Biochemist: The target is a DUF427 domain-containing protein: MVEAAFNGHVIARSGDILIVEGNHYFPPADVEARFLKRSWLKTLCPWKGIASYYTIEVSGATGRNAAWTYRHPSPLARRIKNHVAFSGDVRVVEV
The starting binder is an antibody Fv: VH: EVQLVQSGAEVKKPGSSVKVSCKASGGTFSNSYISWVRQAPGQGLEWMGAIIVIVDKTNYAQKFQGRVTITADESTSTAYMELSSLRSEDTAVYYCARFNIWEPMTLYWGQGTLVTVSS VL: NFMLTQPHSVSESPGKTVTISCTRSSGSIKYDYVQWYQQRPGSAPTTVIYEDDKRPSGVPDRFSGSIDSSSNSASLTISGLKTEDEADYYCQSFEFFSLYMIFGGGTKLTVL

The predicted pose of the binder on its target:
Amino acid sequence: MVEAAFNGHVIARSGDILIVEGNHYFPPADVEARFLKRSWLKTLCPWKGIASYYTIEVSGATGRNAAWTYRHPSPLARRIKNHVAFSGDVRVVEV
Amino acid sequence: EVQLVQSGAEVKKPGSSVKVSCKASGGTFSNSYISWVRQAPGQGLEWMGAIIVIVDKTNYAQKFQGRVTITADESTSTAYMELSSLRSEDTAVYYCARFNIWEPMTLYWGQGTLVTVSS
Amino acid sequence: NFMLTQPHSVSESPGKTVTISCTRSSGSIKYDYVQWYQQRPGSAPTTVIYEDDKRPSGVPDRFSGSIDSSSNSASLTISGLKTEDEADYYCQSFEFFSLYMIFGGGTKLTVL
């Protein structure tokens, strides 16, 4: 079981995470989508594809671009499609 | 169309090393996933390892960890597989196989390289 | 970590239909694409099915691929069998975390 927390709130919790390059990817159903606001930021991973970012907003605190997802990953990375990973601004711990 | 041309057959003594080349033409080489697969006489396909060229990411089958090295040279569009400490059971046809990581996963195969290990 | 299991051999008469199974031992087969390769004696493998059910250019439409999530298996179906279809057939998938290619043991198809 892995939890992601920001500003004292658990924003994702899952027993079915995928670990890719040290990042915990949460199934979309296990993420509290109400705390995630779409960002204009996109980055390119040369083998996974284009990451789309979210800004996390919880109880007046803002984690700018602190989460990302691959909506259209490469064939090799299709397993993490729509999963959400979090930056170091989000506390990710095994419980 | 993607084409893969491998280096010629080799005869090697036990304890030596072999380095097989795989030159790719067609497509963008840096976006390649290149796999090395061997087939001993009368046997099935055995995966040895692979490289994602653009990020220089290699993975090796545990059976070959420590004996195999896979590299790529973007300037010549050529991948290499080196297998060390050869023994008779390494006698096989060695194939490279490639797909472009941004395209449908249609794997294209080289013609194969026979490596014979005998005293 | 997972294995792909194929029958060792199958046989069928010209003009008939054969199905070759490929069963995944652990984890769901639906999440990782399955490829199928044909290998004639003395030749390199060639791709006949990629991404579960798609044919490369030049592969006849009598070759088809499918996934059955309930049995955790993939199938290669060859209809209208011809003597030239006599070959070894391999399924292959990826282990996502390691990006390993996992091959089935191969199936020898004999066309009687």
């Amino acid at each position: 079981m892995v939890e992601a927390a920001f500003n004292g709130h658990v924003i994702a919790r899952s027993g079915d995470i995928l670990i890719v390059e040290g990042n915990h990817y949460f199934p979309p159903a296990d993420v509290e989508a109400r705390f995630l606001k779409r960002s204009w930021l996109k980055t390119l991973c040369p083998w996974k594809g284009i990451a789309s970012y979210y800004t996390i907003e919880v109880s007046g605190a803002t984690g700018r671009n602190a989460a990302w997802t691959y909506r259209h990953p490469s064939p090799l990375a299709r397993r993490i499609k729509n999963h959400v990973a979090f930056s170091g601004d989000v506390r990710v711990v095994e419980v | 169309e993607v084409q893969l041309v491998q280096s010629g057959a080799e005869v090697k003594k036990p304890g030596s090393s072999v380095k097989v080349s795989c030159k790719a033409s067609g497509g963008t080489f840096s976006n390649s996933y290149i796999s090395w697969v061997r087939q001993a006489p009368g046997q099935g396909l055995e995966w040895m390892g692979a490289i994602i060229v653009i990020v220089d990411k290699t993975n090796y089958a545990q059976k070959f960890q420590g004996r195999v090295t896979i590299t790529a040279d973007e300037s010549t569009s050529t991948a290499y597989m080196e297998l060390s400490s050869l023994r008779s059971e390494d006698t096989a046809v060695y194939y490279c196989a490639r797909f472009n990581i941004w395209e449908p996963m249609t794997l294209y195969w080289g013609q194969g390289t026979l490596v014979t290990v005998s005293s | 970590n997972f294995m792909l299991t194929q029958p060792h051999s199958v046989s069928e008469s010209p003009g008939k239909t054969v199905t070759i199974s490929c069963t995944r031992s652990s984890g769901s087969i639906k999440y990782d694409y399955v490829q199928w390769y044909q290998q004639r004696p003395g030749s390199a493998p060639t791709t006949v099915i990629y991404e579960d059910d798609k044919r490369p250019s030049g592969v006849p439409d009598r070759f088809s691929g499918s996934i059955d999530s309930s049995s955790n298996s993939a199938s290669l179906t060859i209809s209208g069998l011809k003597t030239e279809d006599e070959a070894d057939y391999y399924c292959q998938s990826f282990e996502f975390f390691s990006l390993y290619m996992i091959f089935g043991g191969g199936t020898k198809l004999t066309v009687l």
Where do they meet?

Structural biologist: Mainly at two target loops, one carrying P46 and W47 and the other running from S74 to I80, with L18 and V20 on a neighbouring strand. Numbering is sequential along each chain; antibody residues carry VH or VL, and unprefixed ones are the target's. Every structure and outcome here is computed, with no experimental confirmation.

Biochemist: True or false: compared with the start, VL Y31F changes predicted binding very little.

Structural biologist: False; it deteriorates sharply in the prediction. This CDR-L1 tyrosine rests against R79. The swap removes only its hydroxyl, suggesting that group matters, but the variant cannot be placed reliably enough to show why.

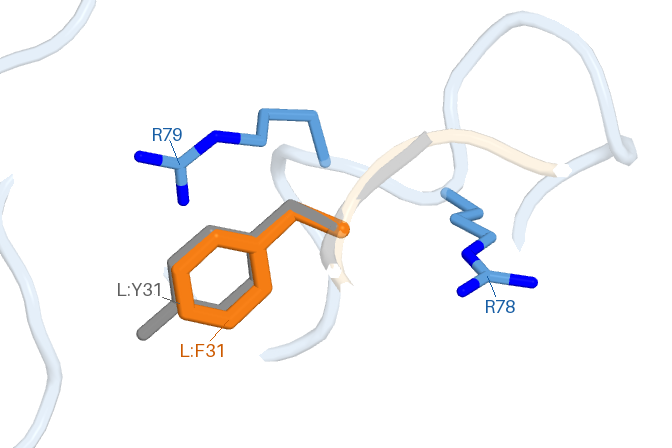
VL Y31F overlaid on the earlier design's pose, with the old side chain gray, the new one orange, and target R78 and R79 blue. Each close-up shows one of several predicted models, with close polar atoms joined by dashes; a bond that most other predictions lack is treated as absent in the text.

Biochemist: Would VL Y33N be preferred over the start?

Structural biologist: No, the start is predicted to bind better. This tyrosine, also in CDR-L1, lies against R78 and hydrogen-bonds to it. Asparagine may offer too little surface, though its position is uncertain.

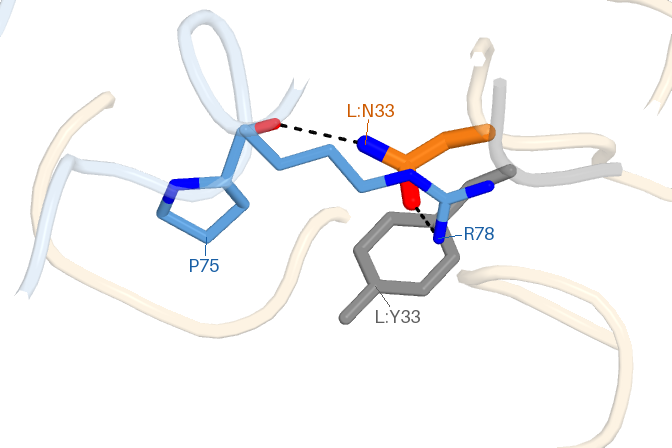
VL Y33N with target P75 and R78.

Biochemist: Is VH F99V + VL F96L bad news?

Structural biologist: Yes, predicted binding suffers badly. VH F99 in CDR-H3 touches L76, while VL F96 in CDR-L3 nestles among V20, A77, R79 and I80. Smaller side chains probably leave gaps, but there is no dependable pose, and neither swap can be blamed alone.

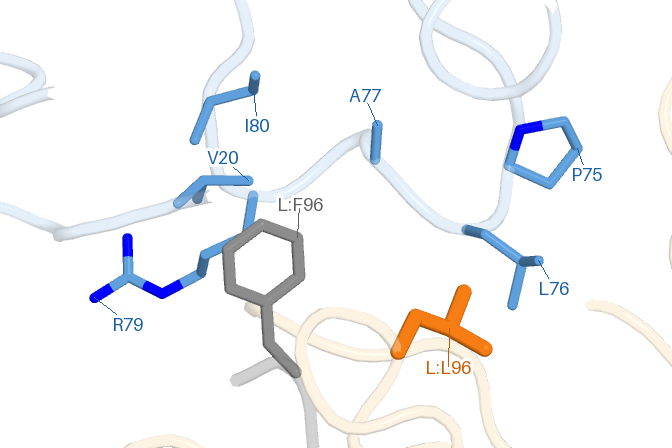
VL F96L overlaid on the earlier pose, with target V20, P75, L76, A77, R79 and I80.

Biochemist: Will the target be held less tightly after VL Y33A?

Structural biologist: Yes, the model expects a looser hold. The new arrangement is unclear, but alanine, like asparagine, presumably lacks the bulk to replace the ring against R78.

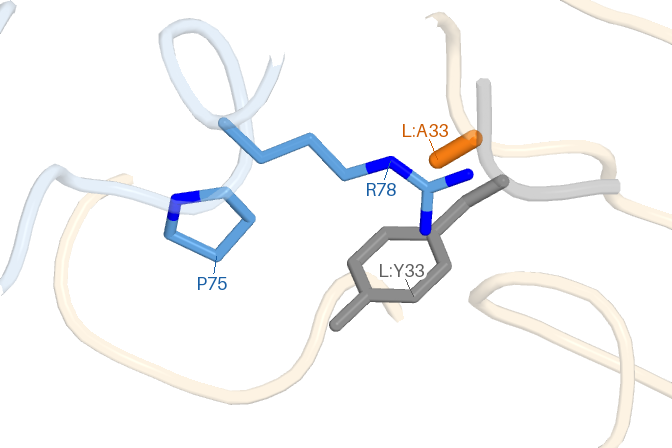
VL Y33A with target P75 and R78.

Biochemist: Does VH Y33F + VL K30Q leave binding unchanged?

Structural biologist: No, computed binding drops steeply. VH Y33 in CDR-H1 only grazes L76, and VL K30 in CDR-L1 hydrogen-bonds to R78 through its backbone, which glutamine also has. Those contacts don't explain the loss, and the variant has no trustworthy pose.

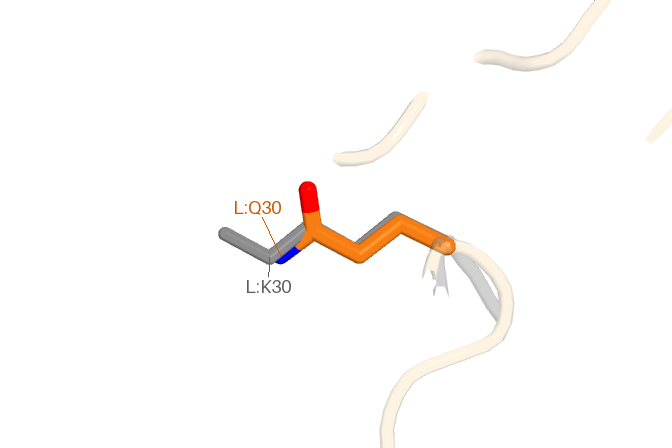
VL K30Q overlaid on the earlier pose, with no target residue close enough to draw.

Biochemist: Does VH V53P + VL Y31D leave binding intact?

Structural biologist: No, it impairs modelled binding and leaves the pose uncertain. VH V53 in CDR-H2 has no consistent target contact, whereas VL Y31 meets R79. Proline could distort its loop, or aspartate's charge could be a poor trade for a ring, even beside arginine.

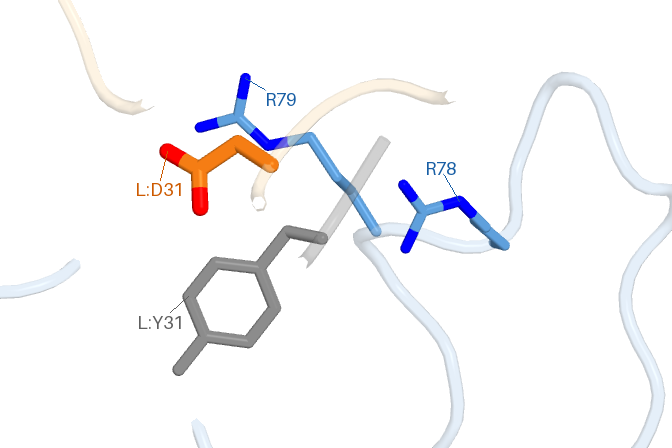
VL Y31D with target R78 and R79.

Biochemist: True or false: VH I52V makes very little difference.

Structural biologist: False; predicted binding deteriorates. This CDR-H2 isoleucine leans on W47. Valine is a carbon shorter and may not reach, though the model cannot place it with confidence.

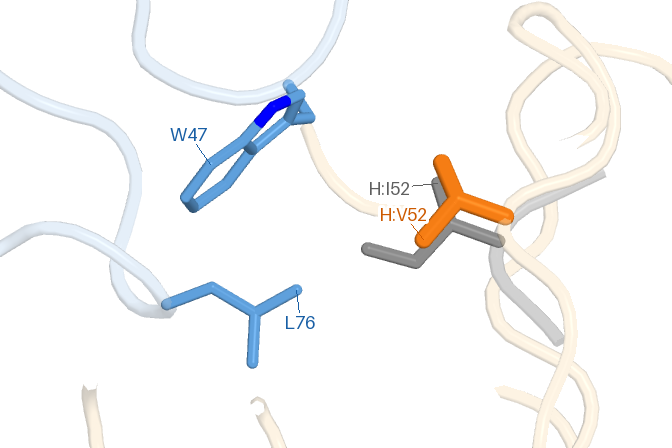
VH I52V with target W47 and L76.

Biochemist: Would the VH I101T design be preferred?

Structural biologist: No, the start is still expected to bind better. VH I101 in CDR-H3 also contacts W47. Threonine's placement is unresolved, but a smaller, more polar side chain plausibly suits that aromatic surface less.

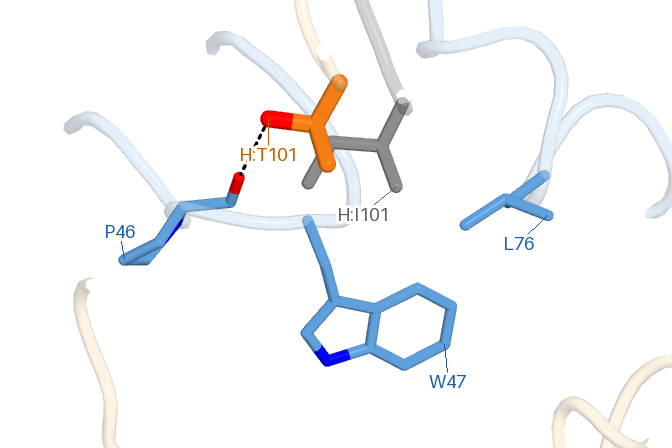
VH I101T with target P46, W47 and L76.

Biochemist: Is VL F94I bad news for binding?

Structural biologist: No, good news: predicted binding rises, and this becomes the best design so far. Both side chains touch L76 from CDR-L3. With isoleucine, VH M105 and VL F96 also reach L76, although VH I52 loses W47. Removing the ring may let the neighbours close around the target's leucine.

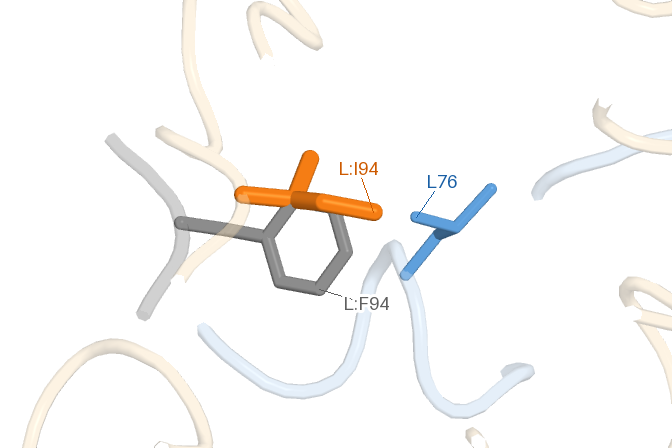
VL F94I with target L76.

Biochemist: Building on that, will VL K30G + VL F97L loosen the hold?

Structural biologist: No, it is predicted to be about equally tight, and the pair is not kept. Glycine preserves the backbone hydrogen bond to R78, which needs no side chain. In CDR-L3, leucine retains phenylalanine's contact with L18 but gives up R79.

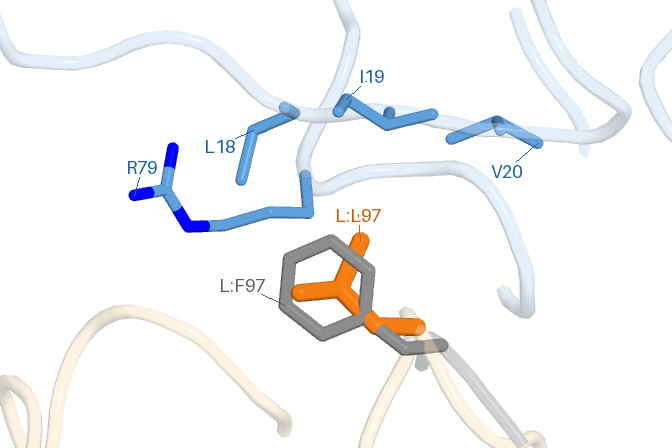
VL F97L with target L18, I19, V20 and R79.

Biochemist: Does VH F99Y + VL F97Y leave binding unchanged?

Structural biologist: No, computed binding goes down from the best design so far. VH F99 contacts L76, and VL F97 contacts L18 and R79. Either added hydroxyl might be costly to bury beside a leucine, but no reliable pose settles it.

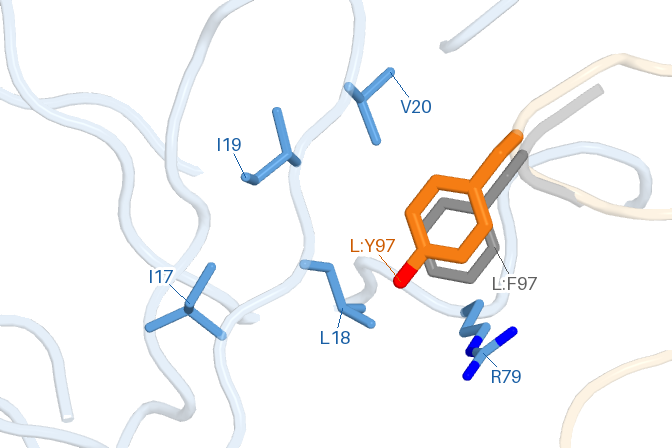
VL F97Y with target I17, L18, I19, V20 and R79.

Biochemist: Does VL Y33L leave binding intact?

Structural biologist: Yes, essentially untouched in the prediction, so tyrosine stays. Leucine lies against R78 as the ring does. Since asparagine and alanine fare worse, albeit in the starting design, nonpolar bulk seems more useful here than hydrogen bonding.

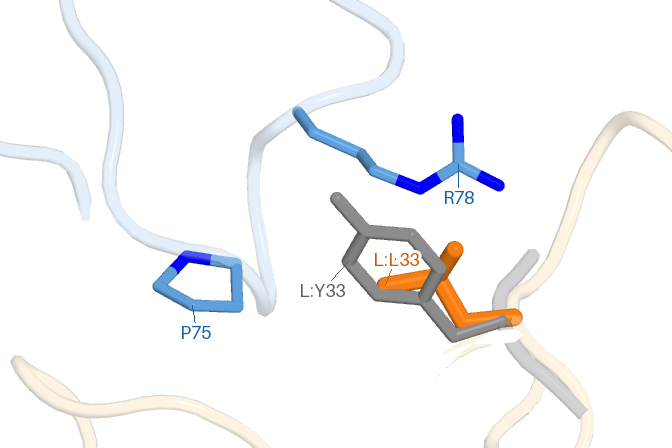
VL Y33L with target P75 and R78.

Biochemist: True or false: VH E103I changes binding very little.

Structural biologist: False; modelled binding weakens. Either side chain merely brushes P75 from CDR-H3. Elsewhere, VH W102 gains L44 and VL Y33 gains P75, so the contacts don't account for the decline.

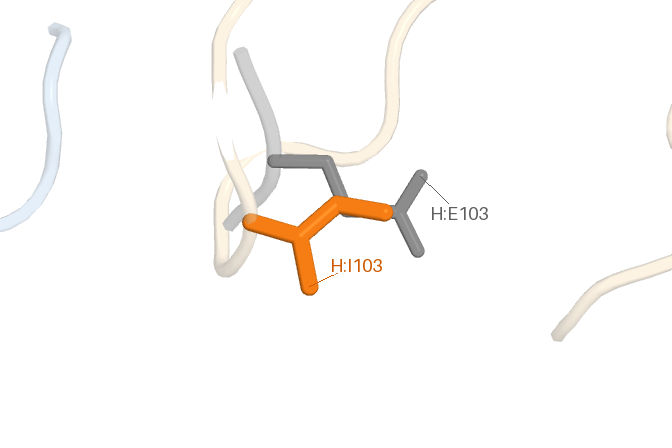
VH E103I, with no target residue close enough to draw.

Biochemist: Would VH W102P + VL Y33D be preferred?

Structural biologist: No, the best design so far is predicted to bind better. The CDR-H3 tryptophan spans P46, W47, K48, G49 and S74, of which proline keeps only S74. Aspartate stays against R78 and adds a salt bridge. VH Y33 gains L76 and VH I52 regains W47, while VH M105 loses L76. Lost packing or a constrained backbone may outweigh the gains, but the swaps' effects cannot be separated.

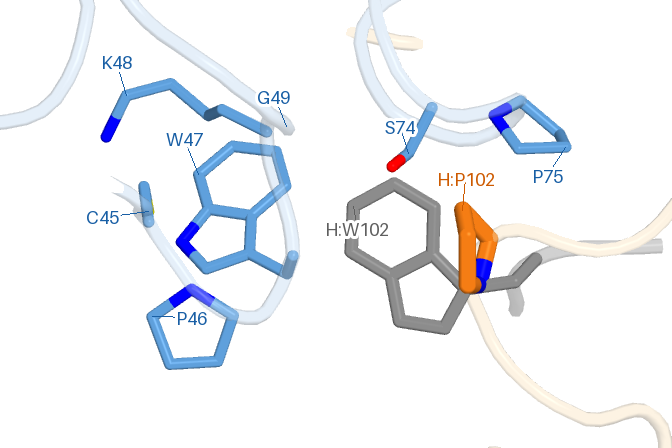
VH W102P with target C45 through G49, S74 and P75.

Biochemist: Is VH I101W bad news?

Structural biologist: Yes, predicted binding suffers. Isoleucine at this stage touches W47 and L76; tryptophan trades L76 for P46 and hydrogen-bonds to its backbone. VH V55 loses P46, and VH W102 exchanges K48 and S74 for L44. The larger ring seems to displace its neighbours, a cost apparently not repaid by VL Y33 reaching P75 or VL D52 pairing with R78.

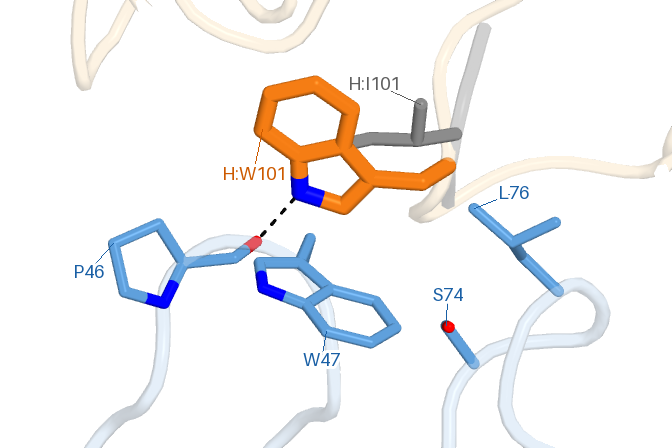
VH I101W with target P46, W47, S74 and L76.

Biochemist: Will the target be bound less tightly after VH W102Y?

Structural biologist: Yes, far less tightly, the model predicts. No convincing pose emerges, so it is unclear what becomes of tryptophan's contacts from P46 to G49 and with S74. Being aromatic is apparently not enough.

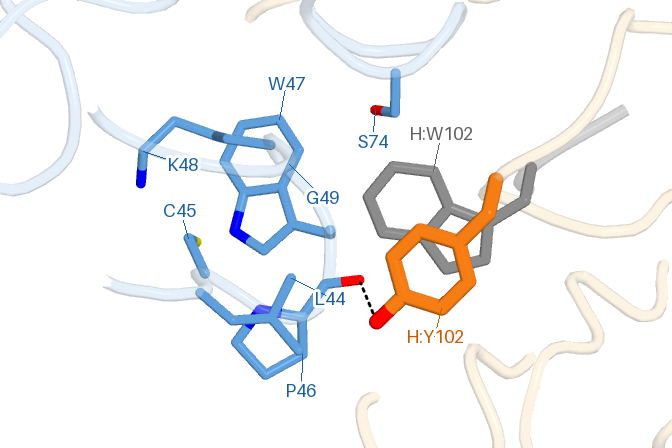
VH W102Y with target L44 through G49 and S74.

Biochemist: Does VH L107F + VL D32E leave binding unchanged?

Structural biologist: No, computed binding goes up, and both swaps carry forward. VH position 107 in CDR-H3 has no persistent target contact either way. In CDR-L1, aspartate skims R78, while the longer glutamate skims R79 too. VH Y33 gains L76, VL Y33 gains P75, and VL D52 in CDR-L2 forms a salt bridge with R78. The benefit may be indirect, and neither swap earns sole credit.

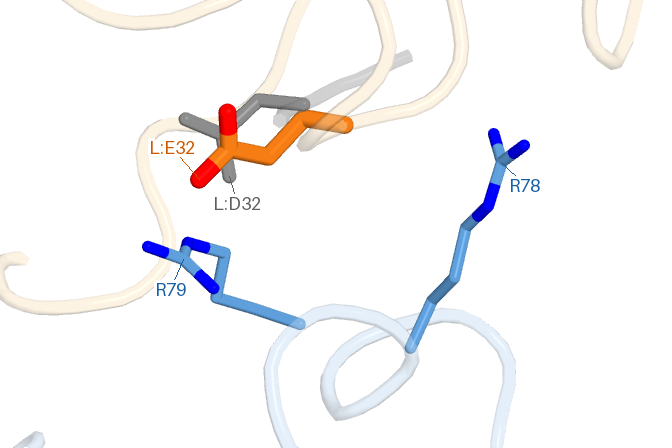
VL D32E with target R78 and R79.

Biochemist: On that design, does VH W102M leave binding intact?

Structural biologist: Yes, predicted binding even improves, and the swap is kept. Tryptophan's broad contact gives way to light touches on L44, P46 and G49. However, VH F99 now reaches P75, and VH I101 makes a backbone hydrogen bond to S74. Flexible methionine may let CDR-H3 settle as tryptophan, tyrosine and proline cannot, though the latter two are tested in an earlier design.

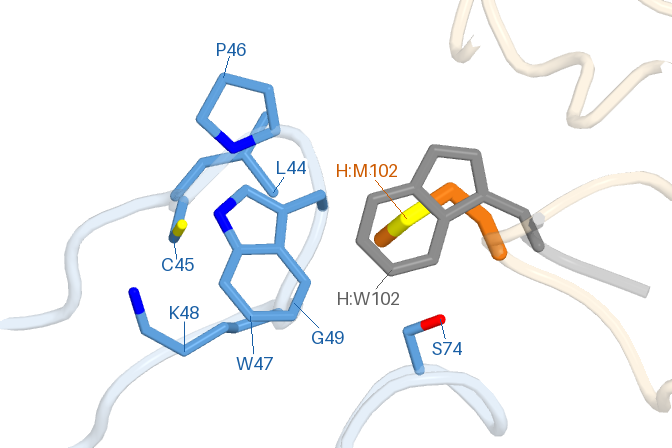
VH W102M with target L44 through G49 and S74.

Biochemist: Which design ranks best overall?

Structural biologist: The one carrying VH W102M + VH L107F + VL D32E + VL F94I: VH: EVQLVQSGAEVKKPGSSVKVSCKASGGTFSNSYISWVRQAPGQGLEWMGAIIVIVDKTNYAQKFQGRVTITADESTSTAYMELSSLRSEDTAVYYCARFNIMEPMTFYWGQGTLVTVSS VL: NFMLTQPHSVSESPGKTVTISCTRSSGSIKYEYVQWYQQRPGSAPTTVIYEDDKRPSGVPDRFSGSIDSSSNSASLTISGLKTEDEADYYCQSIEFFSLYMIFGGGTKLTVL
It is predicted to bind far better than the start, with moderate confidence in the modelled interface.

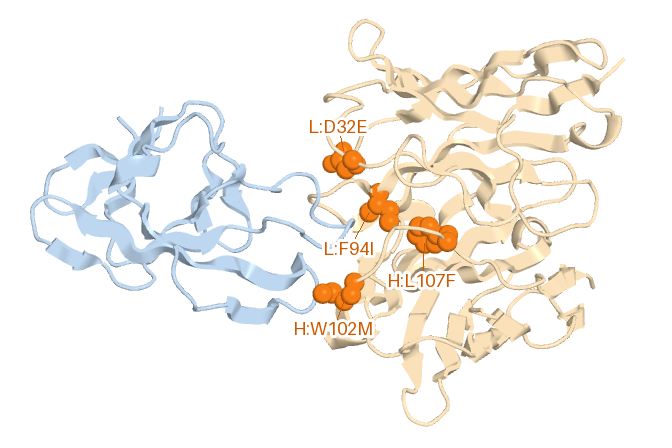
The final complex, with the target pale blue, the binder pale orange, and side chains that differ from the start as orange spheres.

Biochemist: So what does this target want from a binder?

Structural biologist: The predictions favor a hydrophobic enclosure for L76, built from VH Y33, VH F99, VH I101, VH M105, VL I94 and VL F96, with the last also spanning V20, W47 and I80. Aliphatic VH I54 and VH V55 cover P46, and a hydrophobic residue at VL 97 meets L18. The arginines, R78 and R79, appear to suit tyrosine at VL 31, nonpolar bulk at VL 33, a backbone hydrogen bond from VL 30 and a salt bridge from VL D52.

In CDR-H3, they favor isoleucine at VH 101 and flexible methionine at VH 102. They disfavor small residues at VL 33, threonine or tryptophan at VH 101, tyrosine at VH 102, isoleucine at VH 103, and shrinking VH F99 and VL F96 together. A side chain that lets its neighbours fit can rank above one that touches more of the target itself.